Antibody variants against 6-carboxy-5,6,7,8-tetrahydropterin synthase

The target is 6-carboxy-5,6,7,8-tetrahydropterin synthase from Weissella, possibly a single domain of it.

Target sequence: MEARYRLKFYINAYHFIRWQGHDGAVHPHTWEIVSDFSCLTDEEVPFTDYEKKIGTFLAQYDGQVLNDVPPFDQINPTVENFATEIFQRLRVHPELIGAHVMLEKLEVSEGPTRSYILMNID

Starting antibody Fv, numbered sequentially along each chain: VH: EVKLLESGGGLVQPGGSQKLSCAASGFTFSNHRASWVRQAPGKGLEWIGEIGLLGLYINYTPSLKDKFIISRDNAKNTLYLQMSKVRSEDTALYYCARRDLSSFDYWGQGTTLTVSS VL: DIVMTQAAFSNPVTLGTSASISCRSSKSVEYGNGLSYLYWYLQKPGQSPQLLIYQASKRASGVPDRFSSSGSGTDFTLRISRVEAEDVGVYYCAQLLEPPYTFGGGTKLEIK

Backbone model:
Amino acid sequence: MEARYRLKFYINAYHFIRWQGHDGAVHPHTWEIVSDFSCLTDEEVPFTDYEKKIGTFLAQYDGQVLNDVPPFDQINPTVENFATEIFQRLRVHPELIGAHVMLEKLEVSEGPTRSYILMNID
Amino acid sequence: EVKLLESGGGLVQPGGSQKLSCAASGFTFSNHRASWVRQAPGKGLEWIGEIGLLGLYINYTPSLKDKFIISRDNAKNTLYLQMSKVRSEDTALYYCARRDLSSFDYWGQGTTLTVSS
Amino acid sequence: DIVMTQAAFSNPVTLGTSASISCRSSKSVEYGNGLSYLYWYLQKPGQSPQLLIYQASKRASGVPDRFSSSGSGTDFTLRISRVEAEDVGVYYCAQLLEPPYTFGGGTKLEIK
Repeated sequence: MEARYRLKFYINAYHFIRWQGHDGAVHPHTWEIVSDFSCLTDEEVPFTDYEKKIGTFLAQYDGQVLNDVPPFDQINPTVENFATEIFQRLRVHPELIGAHVMLEKLEVSEGPTRSYILMNID
Repeated sequence: EVKLLESGGGLVQPGGSQKLSCAASGFTFSNHRASWVRQAPGKGLEWIGEIGLLGLYINYTPSLKDKFIISRDNAKNTLYLQMSKVRSEDTALYYCARRDLSSFDYWGQGTTLTVSS
Repeated sequence: DIVMTQAAFSNPVTLGTSASISCRSSKSVEYGNGLSYLYWYLQKPGQSPQLLIYQASKRASGVPDRFSSSGSGTDFTLRISRVEAEDVGVYYCAQLLEPPYTFGGGTKLEIK
């Protein structure tokens, strides 16, 4: 049996997508970001520390047009690309979430009915 | 057809001020970051700064930050460069350039600022 | 600031043969997603710069397939096969990884 902790974050950000020379309109979303993590130690669960660090990382997007935030000045800020960027940054840079935790799964939703899910399958 | 047309150049005295404009047409201007880039006579390209889609994000080459102000009016499809305290080294051809996912994909023909005493 | 370095002149080439133009950056221009934010522009005499190559290897719309770019990290090369007279001009590399965005000094393509 494997157990994980889950924290949810919400940010407000605008985006638009380009398709083969056609531009969508810039529009807002409330983005839901659901993170599942495991603790690498047997000691206390670092909910407050994890919440603060992930919140600080996500703050770069809040109130922004995603298309202005790297790498989305260079690639479309689709829900898939946004989720991939968040997952990769938090997995590659443990200083962003804490060295004693591991991000196992990330789910990003731009609305109530659709999400993109990334998992560590080591 | 995508077009960018710079204007407002000309002769300015050292220490003076000037405002350059860039009129955009043929595309949805508010969907693009926009930059000012300059080229001194016989020299290469120097990025001045950029402004985000809604004007919420603005960034500059650090040495120019205190002299130059970039702004945009999306209702008028216009990008601006306000210059102050100009010196002879600010003499250049000033381009506006739009960004898409690929880079500065369209450039105007530029407007020349000449600073002389 | 990331410094972009180019030689001021290419080796002169005969029309119809290949040319190579090198660019070196002072630090890696690769983003964490594996893309290199390295760009090539051509400025023909009396004209504005035009985009040739974006993200190190992708040709801009309308650019012939005789233009290609290779390299990674800090070293990049623009190659022009079957050089034509209209290819004359100054070629700039640029990085858009981090502000301030910076251009190389430009390399002038010379025809024999």

Nothing here is measured: all structures and all effects on binding are a model's predictions.

1. The first variant carries light N33D, in CDR-L1, where Asn33 only grazes the target's Pro71, Ile75 and Gln88. Predicted affinity falls sharply from that of the starting design. The model finds no reliable placement for the antibody, so no new contacts can be described. One possible cause is charge: the neighbouring light Tyr31 touches the target's Glu85, and an added carboxylate nearby may be repelled.

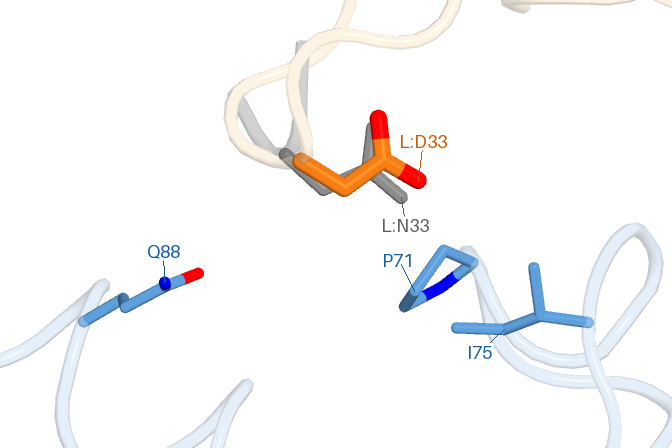
Light N33D, laid onto the earlier design's pose, near the target's Pro71, Ile75 and Gln88, with the old side chain gray, the new one orange and target residues blue. Throughout, dashed lines are the polar contacts of just the one model drawn; the description keeps to bonds found in a majority of the models.

2. Light L96V shortens a CDR-L3 leucine that lies at the edge of contact with the target's Gln74. Predicted binding is essentially unchanged, and the starting design stays. Valine makes no lasting contact. Elsewhere, light Tyr37 gains packing on the target's Asp73, while heavy Arg33 loses its salt bridge to that residue and heavy Leu53 leaves the target's Asn67. The leucine probably contributes little directly.

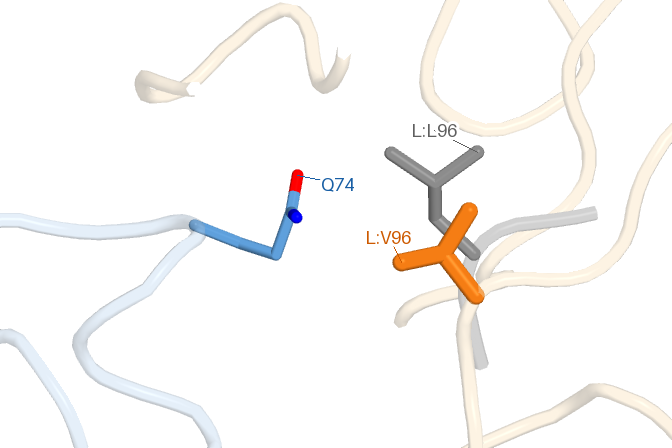
Light L96V beside the target's Gln74.

3. In light Y37I, the residue replaced is a CDR-L1 tyrosine that rests against the target's Gln74. This variant is far less likely to bind, by the model, and has no dependable pose. A flat aromatic ring can lie along a glutamine side chain, and the shorter, branched isoleucine may be unable to supply that surface.

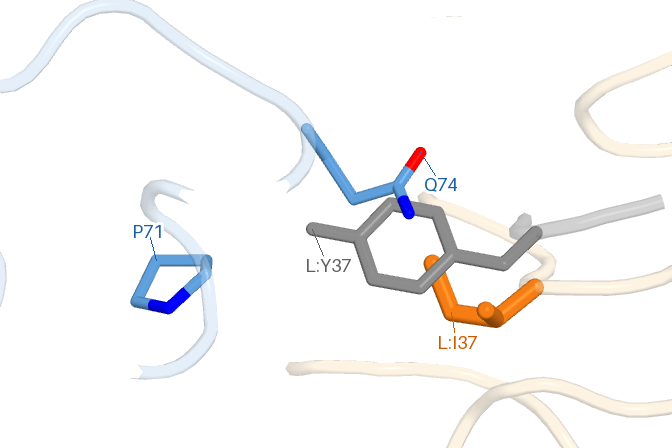
Light Y37I with the target's Pro71 and Gln74.

4. Heavy L101W enlarges a CDR-H3 leucine that packs against the target's Arg18, Gln74 and Ile75. The swap is predicted to boost binding, and the variant becomes the best design so far. Tryptophan keeps those partners and extends to the target's Asp73 and Asn76. Around it, heavy Asp100 forms a salt bridge with the target's Arg18, heavy Ser102 makes a backbone-to-backbone hydrogen bond with Asp73, and heavy Leu56 settles on the target's Tyr14. Some contacts lapse, including the hydrogen bond from heavy His32 to Arg18. The broad indole probably covers this partly polar surface more fully than leucine can.

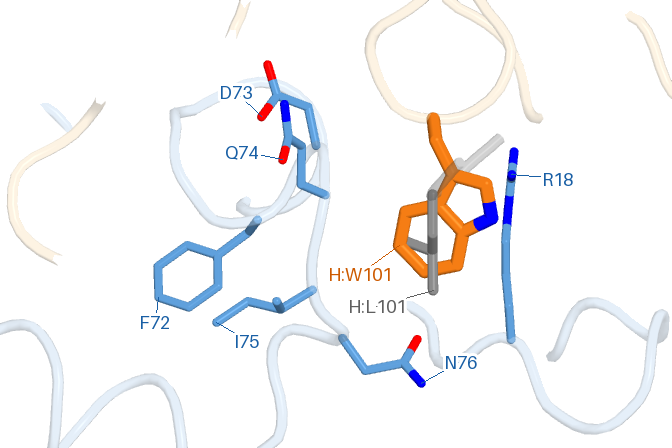
Heavy L101W among the target's Arg18, Asp73, Gln74, Ile75 and Asn76.

5. Light Y31V is made on this Trp101 design. There, Tyr31 of CDR-L1 packs against the target's Pro70, Pro71 and Glu85 and hydrogen-bonds to Glu85 and Arg89. The variant is predicted to bind much more weakly and is set aside. Valine holds no steady contact, and both the salt bridge from heavy Arg33 to the target's Asp73 and the backbone hydrogen bond from light Ser36 to the target's Gln74 disappear. Tyrosine seems to do double duty, with a ring for the prolines and a hydroxyl for the charged residues.

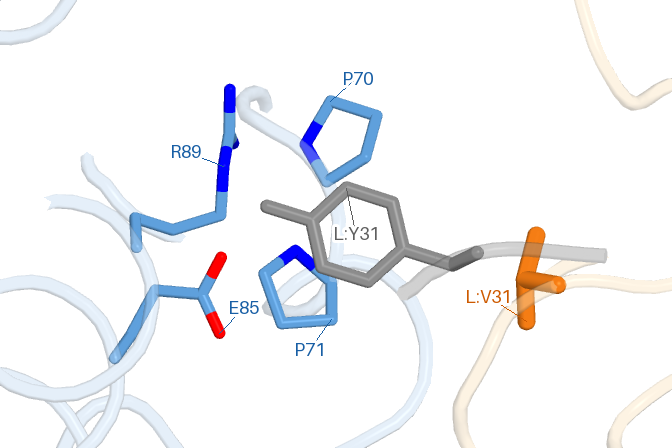
Light Y31V with the target's Pro70, Pro71, Glu85 and Arg89.

6. Heavy L54F puts an aromatic ring in CDR-H2, where leucine sits against the target's Tyr14 and Val65. Predicted affinity falls, so leucine is retained. Phenylalanine keeps these contacts and adds the target's Val26, but heavy Leu56 comes off Tyr14, and heavy Ser102 loses its packing and backbone hydrogen bond with the target's Asp73. The larger ring may win its extra contact by displacing other parts of the antibody.

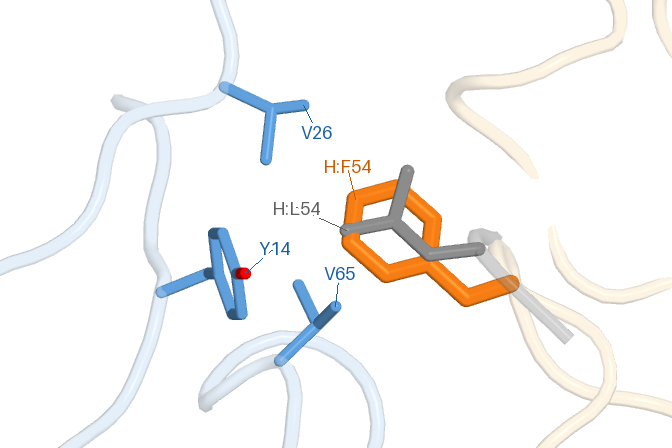
Heavy L54F against the target's Tyr14, Val26 and Val65.

7. Light Y31P replaces the tyrosine that spans the target's Pro70, Pro71, Glu85 and Arg89. The swap is predicted to diminish binding relative to the best design so far and is not kept. Like valine, proline fails to engage the target, and the same bonds from heavy Arg33 and light Ser36 are lost. The shared pattern suggests that the missing tyrosine is the main cause, though the contacts do not explain why proline costs less.

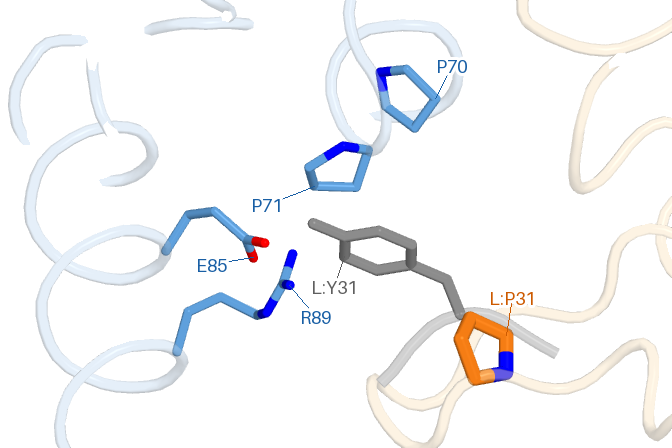
Light Y31P with the target's Pro70, Pro71, Glu85 and Arg89.

8. Light Q55S trims a CDR-L2 glutamine that both packs against and hydrogen-bonds to the target's Gln74. Predicted affinity holds about level, and the best design so far keeps its glutamine. Serine gives up the packing but still makes a hydrogen bond to Gln74. A polar partner therefore appears to matter more here than side-chain length.

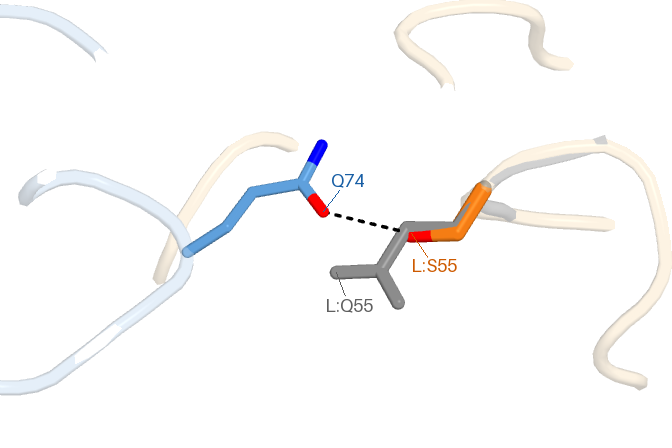
Light Q55S beside the target's Gln74.

9. Heavy L53Y alters a CDR-H2 leucine whose side chain lies on the target's Phe16 and whose backbone hydrogen-bonds to the target's Asp68. By the model, the variant is less likely to bind, and it is dropped. Tyrosine spreads over the target's Phe16, Val65, Asn67 and Asp68, but the backbone bond is gone. In CDR-H3, heavy Trp101 and Ser102 stop packing on the target's Asp73, and Ser102 loses a hydrogen bond to Gln74. The ring is probably too bulky to let both loops sit as before.

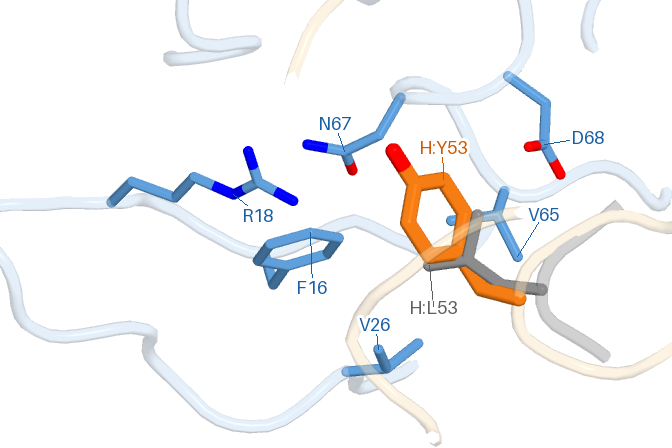
Heavy L53Y near the target's Phe16, Val65, Asn67 and Asp68.

10. Heavy W101D puts a small acid in place of the tryptophan covering the target's Arg18 and its loop from Asp73 to Asn76. Predicted affinity falls steeply, and tryptophan stays. Aspartate forms a salt bridge with Arg18 and a backbone hydrogen bond with Gln74, but packs only on Arg18. Meanwhile, heavy Asp100 loses its own bridge to that arginine. The likely result is that an ion pair is merely relocated while a broad packing surface is forfeited.

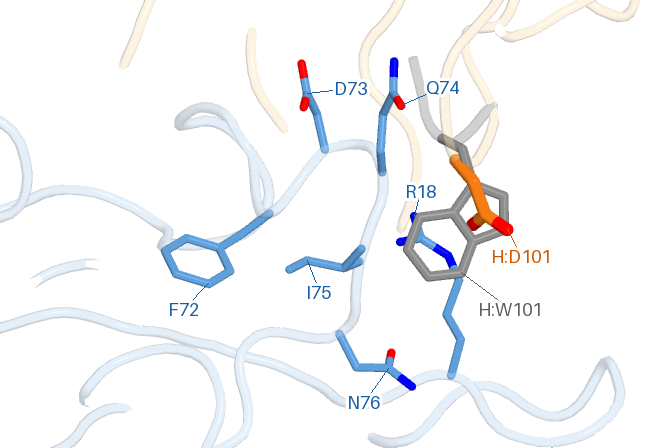
Heavy W101D among the target's Arg18, Asp73, Gln74, Ile75 and Asn76.

11. Heavy L56M exchanges the CDR-H2 leucine resting on the target's Tyr14 for an unbranched side chain. The variant is predicted to bind more weakly than the best design so far and is not carried forward. Methionine finds no stable contact, although heavy Tyr57 now packs on the target's Asp68. Its greater flexibility may make it a poorer partner for the Tyr14 ring.

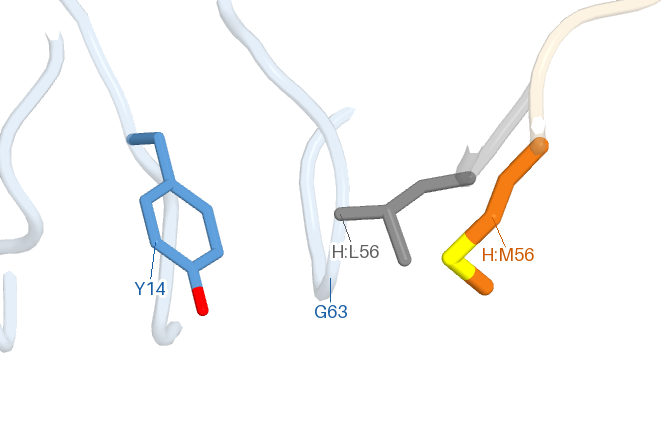
Heavy L56M near the target's Tyr14 and Gly63.

12. Heavy Y57R changes a CDR-H2 tyrosine that merely brushes the target's Gln64 and Asp68. Predicted affinity rises, making this the best design so far. Arginine also touches only lightly, reaching the same residues and the target's Val69. At the target's Asp73, heavy Arg33 gains packing while heavy Arg99 loses a salt bridge. These contacts do not readily explain the gain; longer-range attraction to the acidic Asp68 is one possibility.

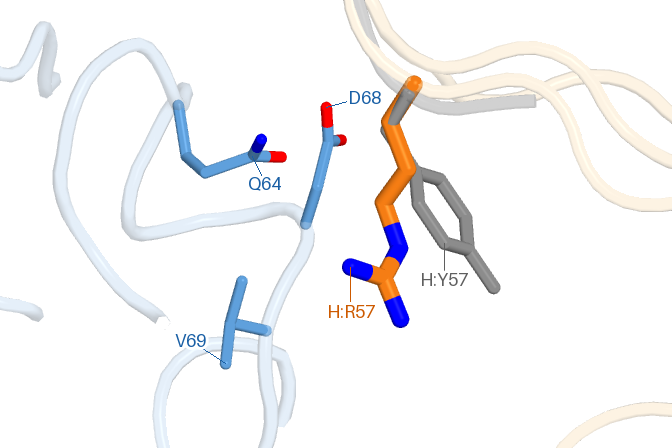
Heavy Y57R near the target's Gln64, Asp68 and Val69.

13. Heavy L53I is made on the design carrying Trp101 and Arg57. In it, Leu53 packs on the target's Phe16 and Val65 and keeps its backbone hydrogen bond to Asp68. This variant is predicted to bind more tightly and takes over as the best design so far. Isoleucine preserves all of these contacts and adds packing on Asp68, which also gains a salt bridge from heavy Arg33. Moving the branch nearer the backbone seems to refine the fit without the bulk of tyrosine.

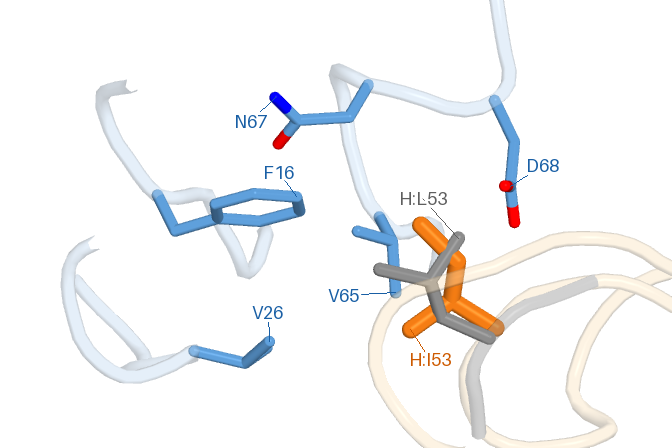
Heavy L53I near the target's Phe16, Val65 and Asp68.

14. Light N33R places a positive charge in CDR-L1, where asparagine now only skims the target's Gln88. The model gives about the same likelihood of binding, so asparagine remains. Arginine likewise makes just glancing contact with Gln88. Taken with N33D, this suggests a peripheral position that tolerates a long basic side chain but is sensitive to an acid.

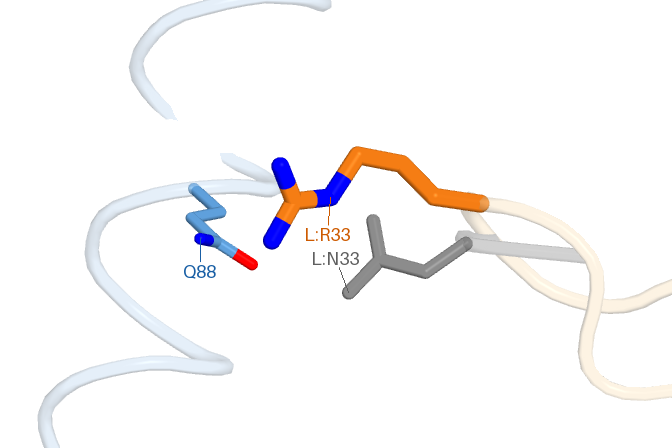
Light N33R beside the target's Gln88.

The best design overall combines heavy L101W, Y57R and L53I, with the light chain unchanged. It is predicted to bind far more tightly than the starting design, and the model is confident of its interface.

Final design: VH: EVKLLESGGGLVQPGGSQKLSCAASGFTFSNHRASWVRQAPGKGLEWIGEIGILGLRINYTPSLKDKFIISRDNAKNTLYLQMSKVRSEDTALYYCARRDWSSFDYWGQGTTLTVSS VL: DIVMTQAAFSNPVTLGTSASISCRSSKSVEYGNGLSYLYWYLQKPGQSPQLLIYQASKRASGVPDRFSSSGSGTDFTLRISRVEAEDVGVYYCAQLLEPPYTFGGGTKLEIK

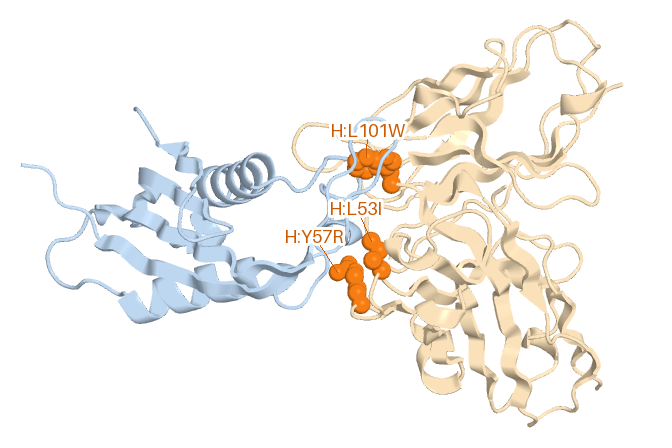
The whole final complex, with the target pale blue, the antibody pale orange and the side chains that differ from the start shown as orange spheres.

The predictions favor a binder that grips the target's loop from Pro70 to Asn76 with aromatic side chains. Tryptophan at heavy 101 covers Asp73 to Asn76 along with Arg18, tyrosine at light 37 lies against Gln74, and tyrosine at light 31 links the prolines to Glu85 and Arg89. In the modelled complex, heavy Arg33 pairs with the target's Asp68 and Asp73, and heavy Asp100 with its Arg18. Heavy Ser102 and light Ser36, Tyr39 and Gln55 hydrogen-bond to the target's Gln74, and serine serves about equally at light 55.

On the target's hydrophobic patch of Tyr14, Phe16, Val26 and Val65, the predictions favor branched aliphatic residues: isoleucine at heavy 53 and leucine at heavy 54 and 56, with arginine nearby at heavy 57. They count against aromatic bulk at heavy 53 or 54, methionine at heavy 56, aspartate at heavy 101 or light 33, and small nonpolar replacements for the tyrosines at light 31 and 37.